How do you grip a protein surface whose oily patches are interleaved with exposed backbone and edged with positive charge? That is the problem at this site on thioredoxin from Lactobacillaceae. Covering the nonpolar atoms also takes water away from the polar ones, which then need new partners.

The target sequence: MKGGVHMAVLEVTDQNFADETGTGLTVTNFHATWCGSCQMMTPIISKLAEEMNGTVKFANMDMDQNPYVARYYGIKSLPTMLVRRDGKVVKIIVGVRSVSRLRAEIKQLE

The starting minibinder, 79 residues long: MKSYIILIDLRNDGEIFVVEDVDEEDYELFAKGAELIKKKGGVLMFEAYIDENGDIYVEKDGKYYKVSKDIIELLKSLR

Computed backbone of the complex, before any changes:
Amino acid sequence: MKGGVHMAVLEVTDQNFADETGTGLTVTNFHATWCGSCQMMTPIISKLAEEMNGTVKFANMDMDQNPYVARYYGIKSLPTMLVRRDGKVVKIIVGVRSVSRLRAEIKQLE
Amino acid sequence: MKSYIILIDLRNDGEIFVVEDVDEEDYELFAKGAELIKKKGGVLMFEAYIDENGDIYVEKDGKYYKVSKDIIELLKSLR
């Protein structure tokens, strides 16, 4: 219990995206307030962030408030998860995923 | 029997997601997500199952309704 308090997935911005997600295997979950299905992903992303802590870094990014990264990577629909290794895109996962499927897809990229 | 969840995002023009490879952990996590947004409205969630014969069922309120697998493919294609 104690380790989970305030261990929410970091919300990144256009300003800090490169610094926060530029090293290692990272998953950036793009969202927006108008996206109800993005909210369905919240507990899934949080669950995996806990499970893979130390191996994979998860981040959330609001694409309306932070349009530049989303535009750069061509993010057109939500939810979308951008998977990068040391800053280089290795997979783009579009749409809602089960925790089982997302876990498996990410582990294949480790 | 293979499980699906069908989500309809009413806040996003009725966009439909067919979520594959769903187990009990997934149902719990999606139920938490549904609680987070229920006062805001906007996502319908249906539990769906495919049996060994390829027949698809949607569960709502403890009851099962058979649907054709063409409905699932049609819903995915409307995107």
């Amino acid at each position: 219990m104690k380790g989970g308090v305030h261990m929410a997935v970091l919300e990144v911005t256009d300003q800090n995206f490169a610094d926060e997600t530029g090293t290692g295997l990272t998953v950036t979950n793009f969202h927006a307030t108008w996206c109800g299905s993005c909210q369905m992903m919240t507990p899934i992303i949080s669950k995996l962030a806990e499970e893979m802590n130390g191996t994979v870094k998860f981040a959330n990014m609001d694409m309306d408030q932070n349009p530049y990264v989303a535009r750069y990577y061509g993010i057109k629909s939500l939810p979308t998860m951008l998977v990068r290794r040391d800053g280089k895109v290795v997979k783009i996962i579009v749409g809602v995923r089960s925790v089982s499927r997302l876990r498996a897809e990410i582990k294949q990229l480790e | 029997m293979k499980s699906y969840i069908i989500l309809i995002d009413l806040r996003n023009d009725g966009e439909i997601f067919v979520v594959e490879d769903v187990d009990e952990e997934d149902y719990e996590l999606f139920a938490k997500g549904a609680e987070l947004i229920k006062k805001k409205g906007g996502v319908l969630m249906f539990e769906a199952y495919i049996d060994e014969n390829g027949d698809i069922y949607v569960e709502k309120d403890g009851k099962y309704y058979k649907v054709s697998k063409d409905i699932i493919e049609l819903l995915k294609s409307l995107r």

Nothing here is measured in a lab: both structures and outcomes are computed predictions.

At the start, the binder's first strand and the following loop meet the target's stretch from Thr33 to Ser37. Its second strand lies along the target's Gly95 to Ser98, and its first helix covers the target's Met40, Pro43 and Ile44. Each candidate mutates the best binder so far, called the parent sequence.

The first candidate combines N12R and G42K, and the model suggests that they leave affinity lower than before. The binder's Asn12 rests against the target's Trp34, while its Gly42, in another loop, has no lasting contact. The mutant cannot be placed reliably, so contacts offer no explanation, though that second loop may need glycine's flexibility. The pair is dropped.

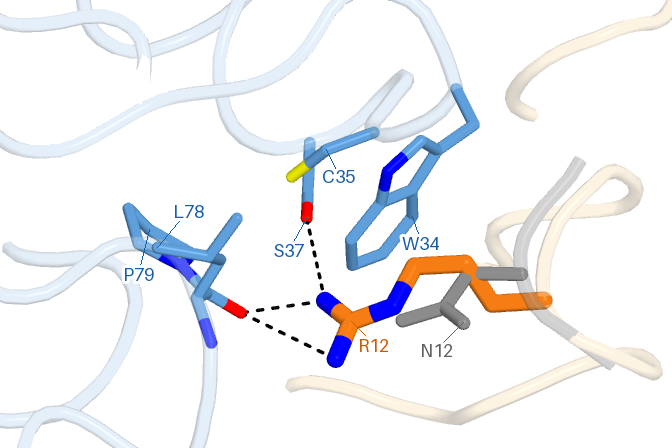
N12R near the target's Trp34, Cys35 and Leu78, with the old side chain in gray, the new one in orange and target residues in blue. The close-ups each come from a single predicted structure, whose polar contacts are dashed; a bond that most other predictions lack is treated as absent in the text.

Adding L7I and N12R to the binder should make binding tighter. On the first strand, Ile7 touches the target's Met40 and Val96 just as leucine does. Arg12 keeps the contact with the target's Trp34, adds Cys35 and hydrogen bonds to the backbone of Leu78. Arginine's reach and hydrogen bond donors suit an exposed backbone, although neither mutation is tested alone. Both enter the parent sequence.

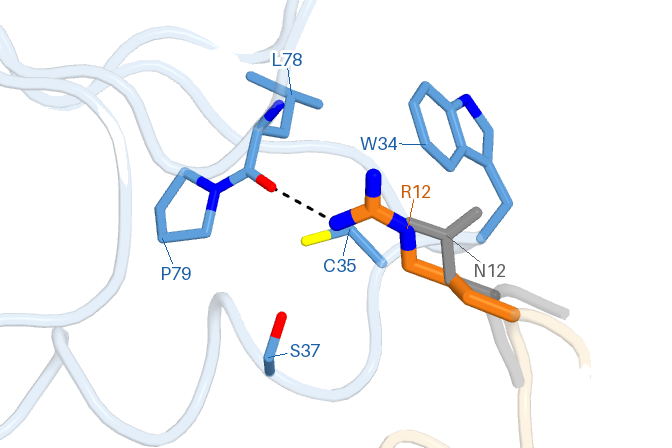
N12R beside the target's Trp34, Cys35, Ser37 and Leu78.

With F30L and G33Q, both in the first helix, the interaction is predicted to be reinforced. Phe30 spans the target's Met40, Ile44, Val96 and Ser98, whereas Leu30 touches only Met40. Meanwhile, Gln33 turns glycine's glancing approach into packing against the target's Met40 and Pro43, plus a hydrogen bond to the backbone of Gln39. The added side chain may make up for the smaller one, and both are kept.

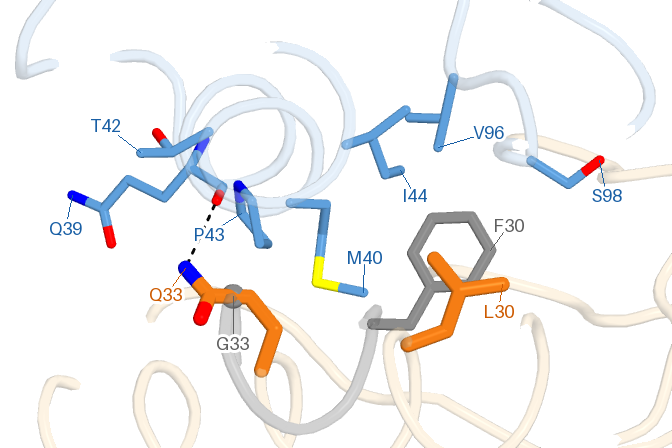
F30L and G33Q with the target's Gln39, Met40, Pro43 and Ile44.

The model suggests that D26V leaves affinity far lower. From the first helix, Asp26 lies against the target's Ser98 and hydrogen bonds to the Ser100 side chain and the backbone of Val99 and Ser100. A carboxylate suits this spot, where a target helix begins and backbone NH groups lack partners. Valine cannot accept those bonds, which probably explains why no convincing complex emerges. Asp26 stays.

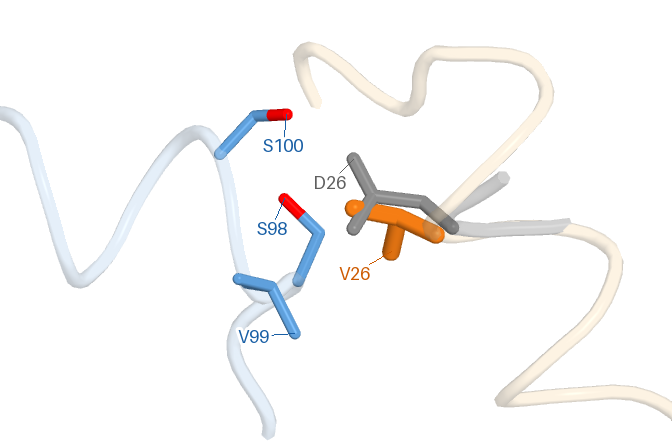
D26V overlaid on the parent's pose, by the target's Ser98, Val99 and Ser100.

Introducing D21E should leave binding about the same. In the loop before the first helix, Asp21 forms a salt bridge with the target's Arg101 and bonds through its own backbone to the target's Ser98. The longer Glu21 holds neither contact, which suggests that they are dispensable. With no gain, the parent sequence is unchanged.

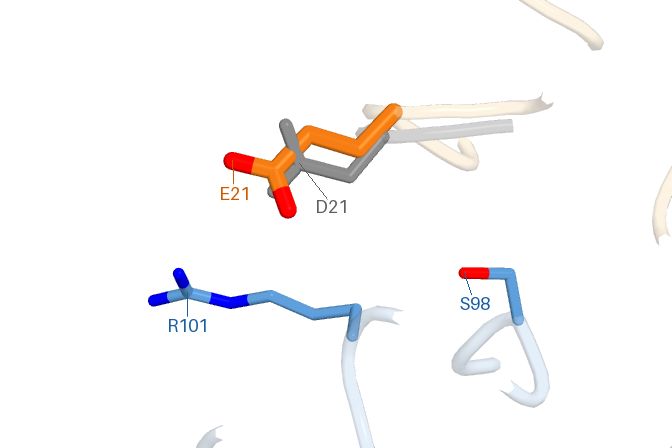
D21E with the target's Ser98 and Arg101.

Due to E20K, the modelled interaction is severely undermined. Glu20, in the same loop, also pairs with the target's Arg101 and uses its backbone to bond to Ser98. Lysine would bring a positive charge up to that arginine, so repulsion is a likely cause, although the mutant's position is too uncertain to confirm it. The mutation is discarded.

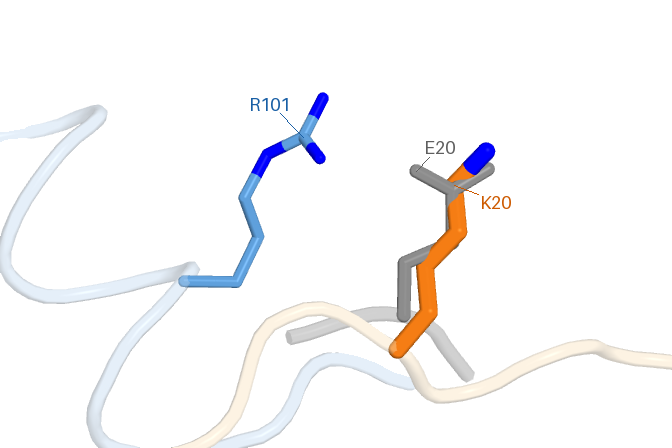
E20K overlaid on the parent's pose, next to the target's Arg101.

Together, R12Y and M45K leave predicted affinity far lower, with no dependable bound arrangement. Tyrosine may be unable to reproduce Arg12's bond to the backbone of the target's Leu78. The binder's Met45, on the third strand, only grazes the target's Met40, but lysine there could put a charge in oily surroundings. Either could be responsible, and neither is kept.

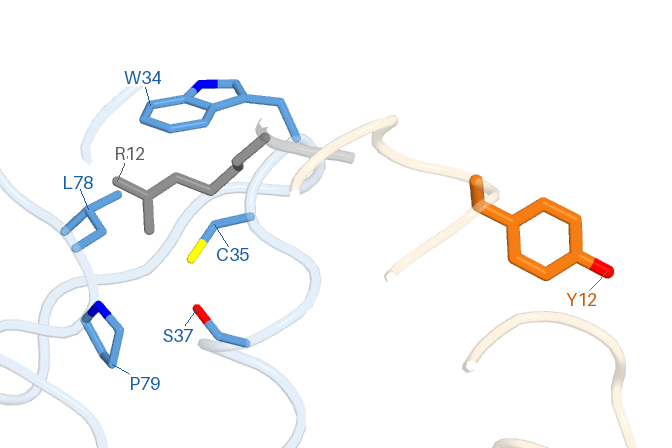
R12Y overlaid on the parent's pose, near the target's Trp34, Cys35 and Leu78.

Adding D9S and R11V should make binding much weaker. Asp9, on the first strand, nestles against the target's Gly36 and Ser37, bonding to both backbones and the serine hydroxyl. The binder's Arg11 reaches from its loop to the target's Trp34 and the backbone of Thr33. Neither replacement holds a contact, and Arg12 loses its bond to the target's Leu78. Serine is probably too short and valine too nonpolar for these jobs, so the parent sequence stands.

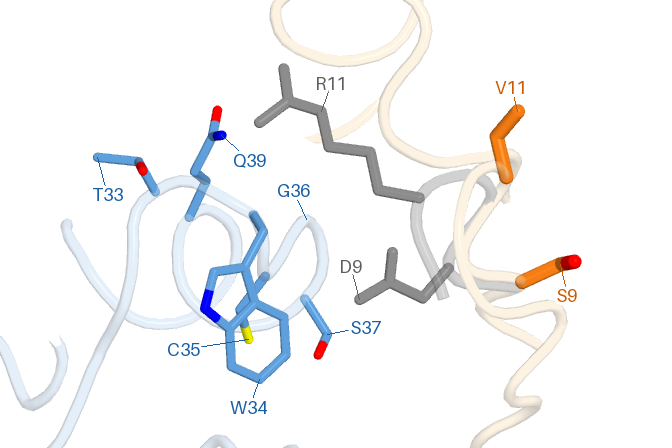
D9S and R11V with the target's Thr33, Trp34, Gly36 and Ser37.

With D9L and E20Q, the interaction is expected to be badly undermined, and the binder has no well-defined placement. Leucine cannot hydrogen bond to the target's Gly36 and Ser37 as Asp9 does, and glutamine removes a charge facing the target's Arg101. Both candidates lacking Asp9 fare poorly, which points to that residue without isolating it. The pair is set aside.

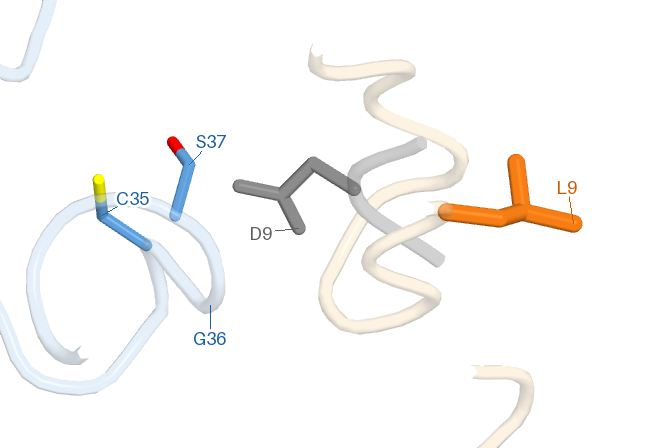
D9L overlaid on the parent's pose, by the target's Cys35, Gly36 and Ser37.

The model suggests that V19A and D26N leave affinity far lower than before. Val19, on the second strand, rests on the target's Val96, Arg97 and Ser98, and alanine would cover less of them. Asparagine is close to Asp26 in size but lacks the charge that suits the target's backbone at Val99 and Ser100. Either loss could matter, and no reliable complex is available to check. Neither mutation is kept.

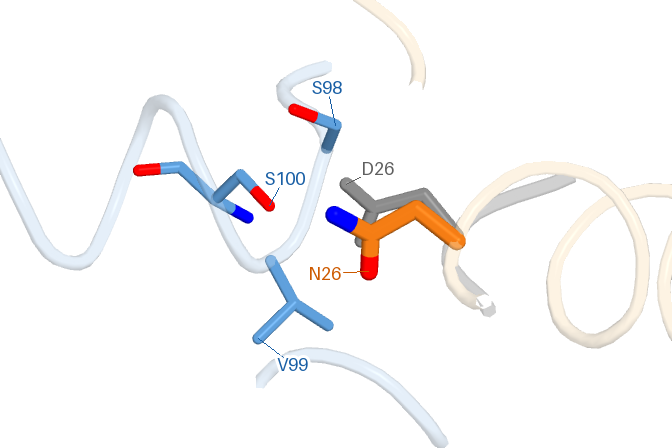
D26N overlaid on the parent's pose, by the target's Ser98, Val99 and Ser100.

Adding I56K to the binder is expected to make binding tighter. This position on the fourth strand has no persistent contact with the target as either residue, so the contacts do not explain the gain. The binder's Glu20 even loses its salt bridge to the target's Arg101, suggesting that avoiding repulsion there matters more than pairing charges. Lys56 joins the parent sequence.

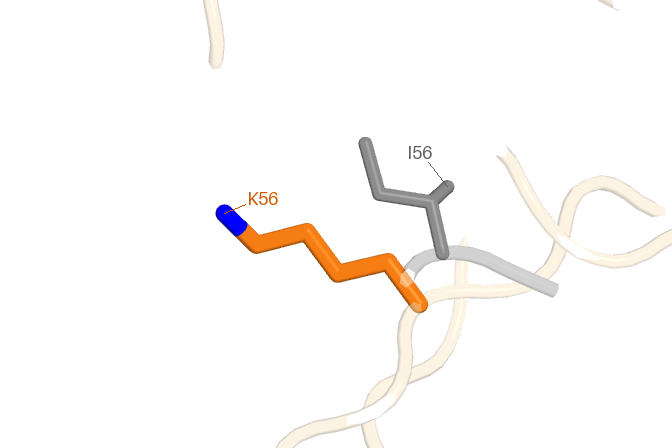
I56K, with no target residue close enough to draw.

Due to I7M, the computed interaction is undermined. Ile7 touches the target's Met40 and Val96, while methionine keeps only Met40. The binder's Arg11 and Arg12 pick up contacts, but its Phe17 loses the target's Pro79 and Gly95. A long, flexible side chain may seat the strands less well than a compact, branched one. Ile7 remains.

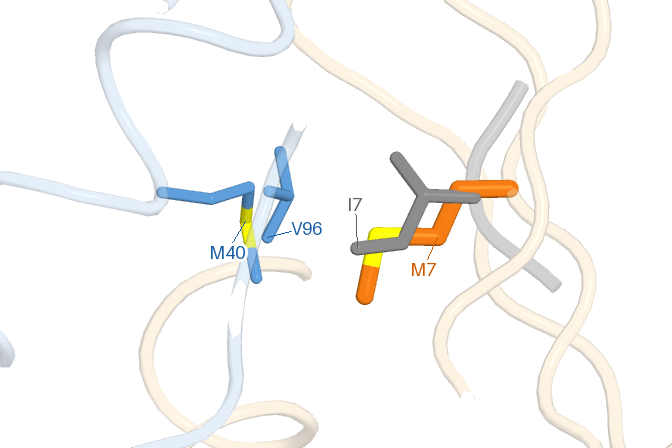
I7M with the target's Met40 and Val96.

The model suggests that G41N and E59K leave affinity much lower. Neither the loop position 41 nor position 59 on the fourth strand engages the target, before or after. Yet the binder's Ile7 loses the target's Met40, and its Asp9 lets go of the target's Gly36. An indirect shift in the binder's shape or seating is plausible. Neither mutation is carried forward.

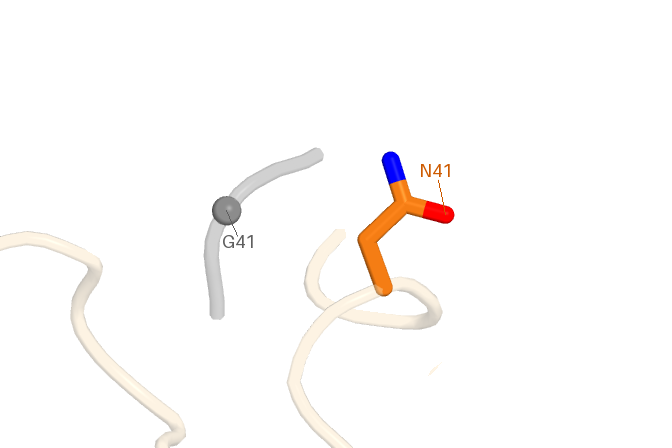
G41N, with the parent overlaid on the new pose and no target residue close enough to draw.

Introducing R79Q is predicted to make binding tighter. The binder's C-terminal residue makes no stable target contact in either form, though its Glu20 regains the salt bridge to the target's Arg101. Shedding a positive charge might help at this site, but I56K adds one and is also favored, so the cause is unclear. Gln79 is adopted.

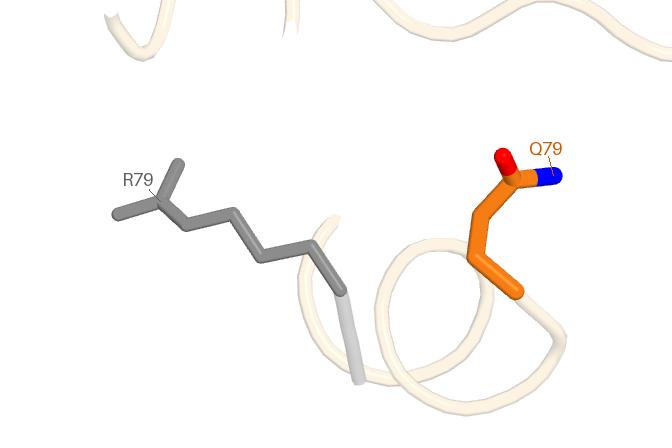
R79Q, with the parent overlaid on the new pose and no target residue near enough to show.

Due to F17R and Q33E, the modelled interaction is greatly undermined. Phe17, on the second strand, lies against the target's Ser37, Pro79, Gly95 and Val96, a mostly nonpolar setting for arginine's charge. Glutamate, unlike Gln33, cannot donate a hydrogen bond to the backbone of the target's Gln39. Both are plausible costs, but there is no trustworthy complex to inspect. The parent sequence is retained.

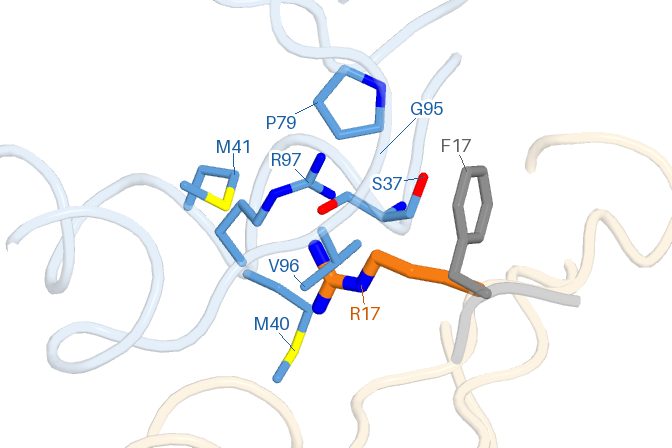
F17R overlaid on the parent's pose, among the target's Ser37, Pro79, Gly95 and Val96.

The model suggests that E20D and D21Q leave affinity about where it was. The shorter Asp20 preserves the backbone bond to the target's Ser98 and the salt bridge to Arg101. Gln21 gives up its own salt bridge but still touches both target residues. One acid in this pair of positions appears to be enough, and the parent sequence stays as it is.

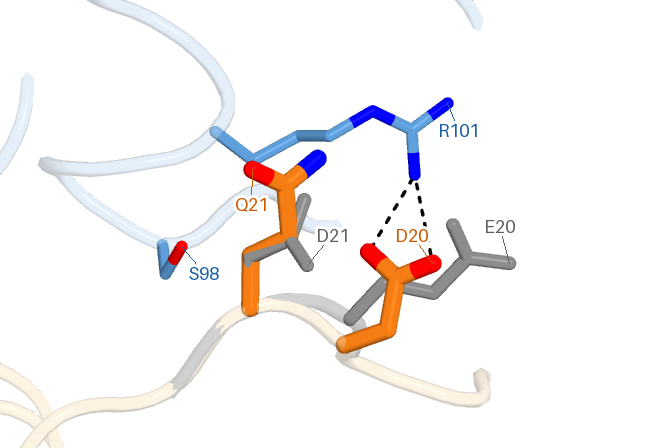
E20D and D21Q with the target's Ser98 and Arg101.

Adding R12Q and V43N is expected to make binding far weaker. Gln12 retains the target's Trp34 and the backbone bond to Leu78, but loses Cys35. On the third strand, Val43 sits against the target's Gly36 and Met40, whereas Asn43 merely brushes Gly36 and Ser37. Losing nonpolar cover over that methionine may contribute, although the two effects cannot be separated. Both mutations are dropped.

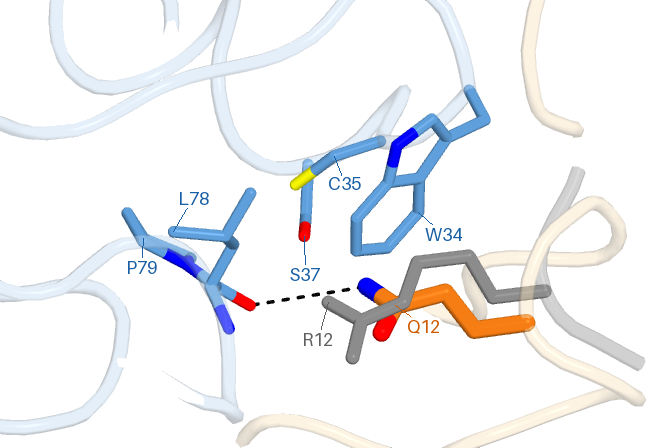
R12Q near the target's Trp34, Cys35 and Leu78.

The best design overall is the one reached with R79Q. It carries L7I, N12R, F30L, G33Q, I56K and R79Q, and is predicted to bind far better than the start, with a confidently modelled interface.

Its sequence: MKSYIIIIDLRRDGEIFVVEDVDEEDYELLAKQAELIKKKGGVLMFEAYIDENGDKYVEKDGKYYKVSKDIIELLKSLQ

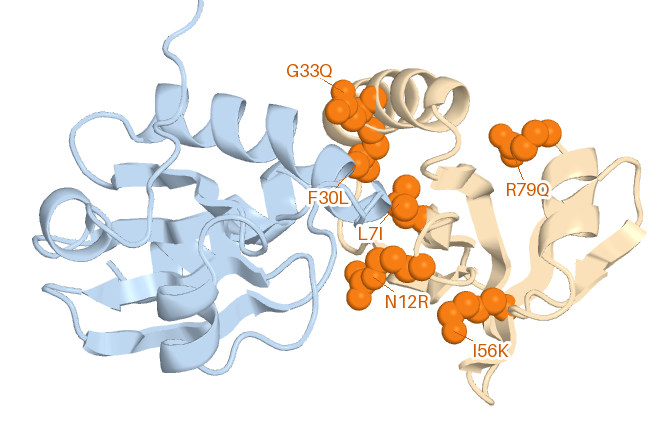
The final complex, with the target in pale blue, the binder in pale orange and side chains that differ from the start as orange spheres.

Against this target, the predictions favor a binder that supplies partners for exposed backbone. Short carboxylates suit binder positions 9 and 26, facing the target's Gly36 and Ser37 and its Val99 and Ser100, with the cleaner evidence for Asp26. Long hydrogen bond donors, the binder's Arg11, Arg12 and Gln33, reach the target's backbone at Thr33, Leu78 and Gln39 respectively.

Between these polar anchors, the predictions favor branched nonpolar side chains, the binder's Ile7, Leu30 and Val43, around the target's Met40, with the binder's Phe17 and Val19 along the target's Val96 loop. An acid suits binder position 20, opposite the target's Arg101, while position 21 is more forgiving. The changes to avoid are a positive charge at position 20, methionine at 7, loss of either anchoring aspartate and, more tentatively, polar or charged residues in the nonpolar patch.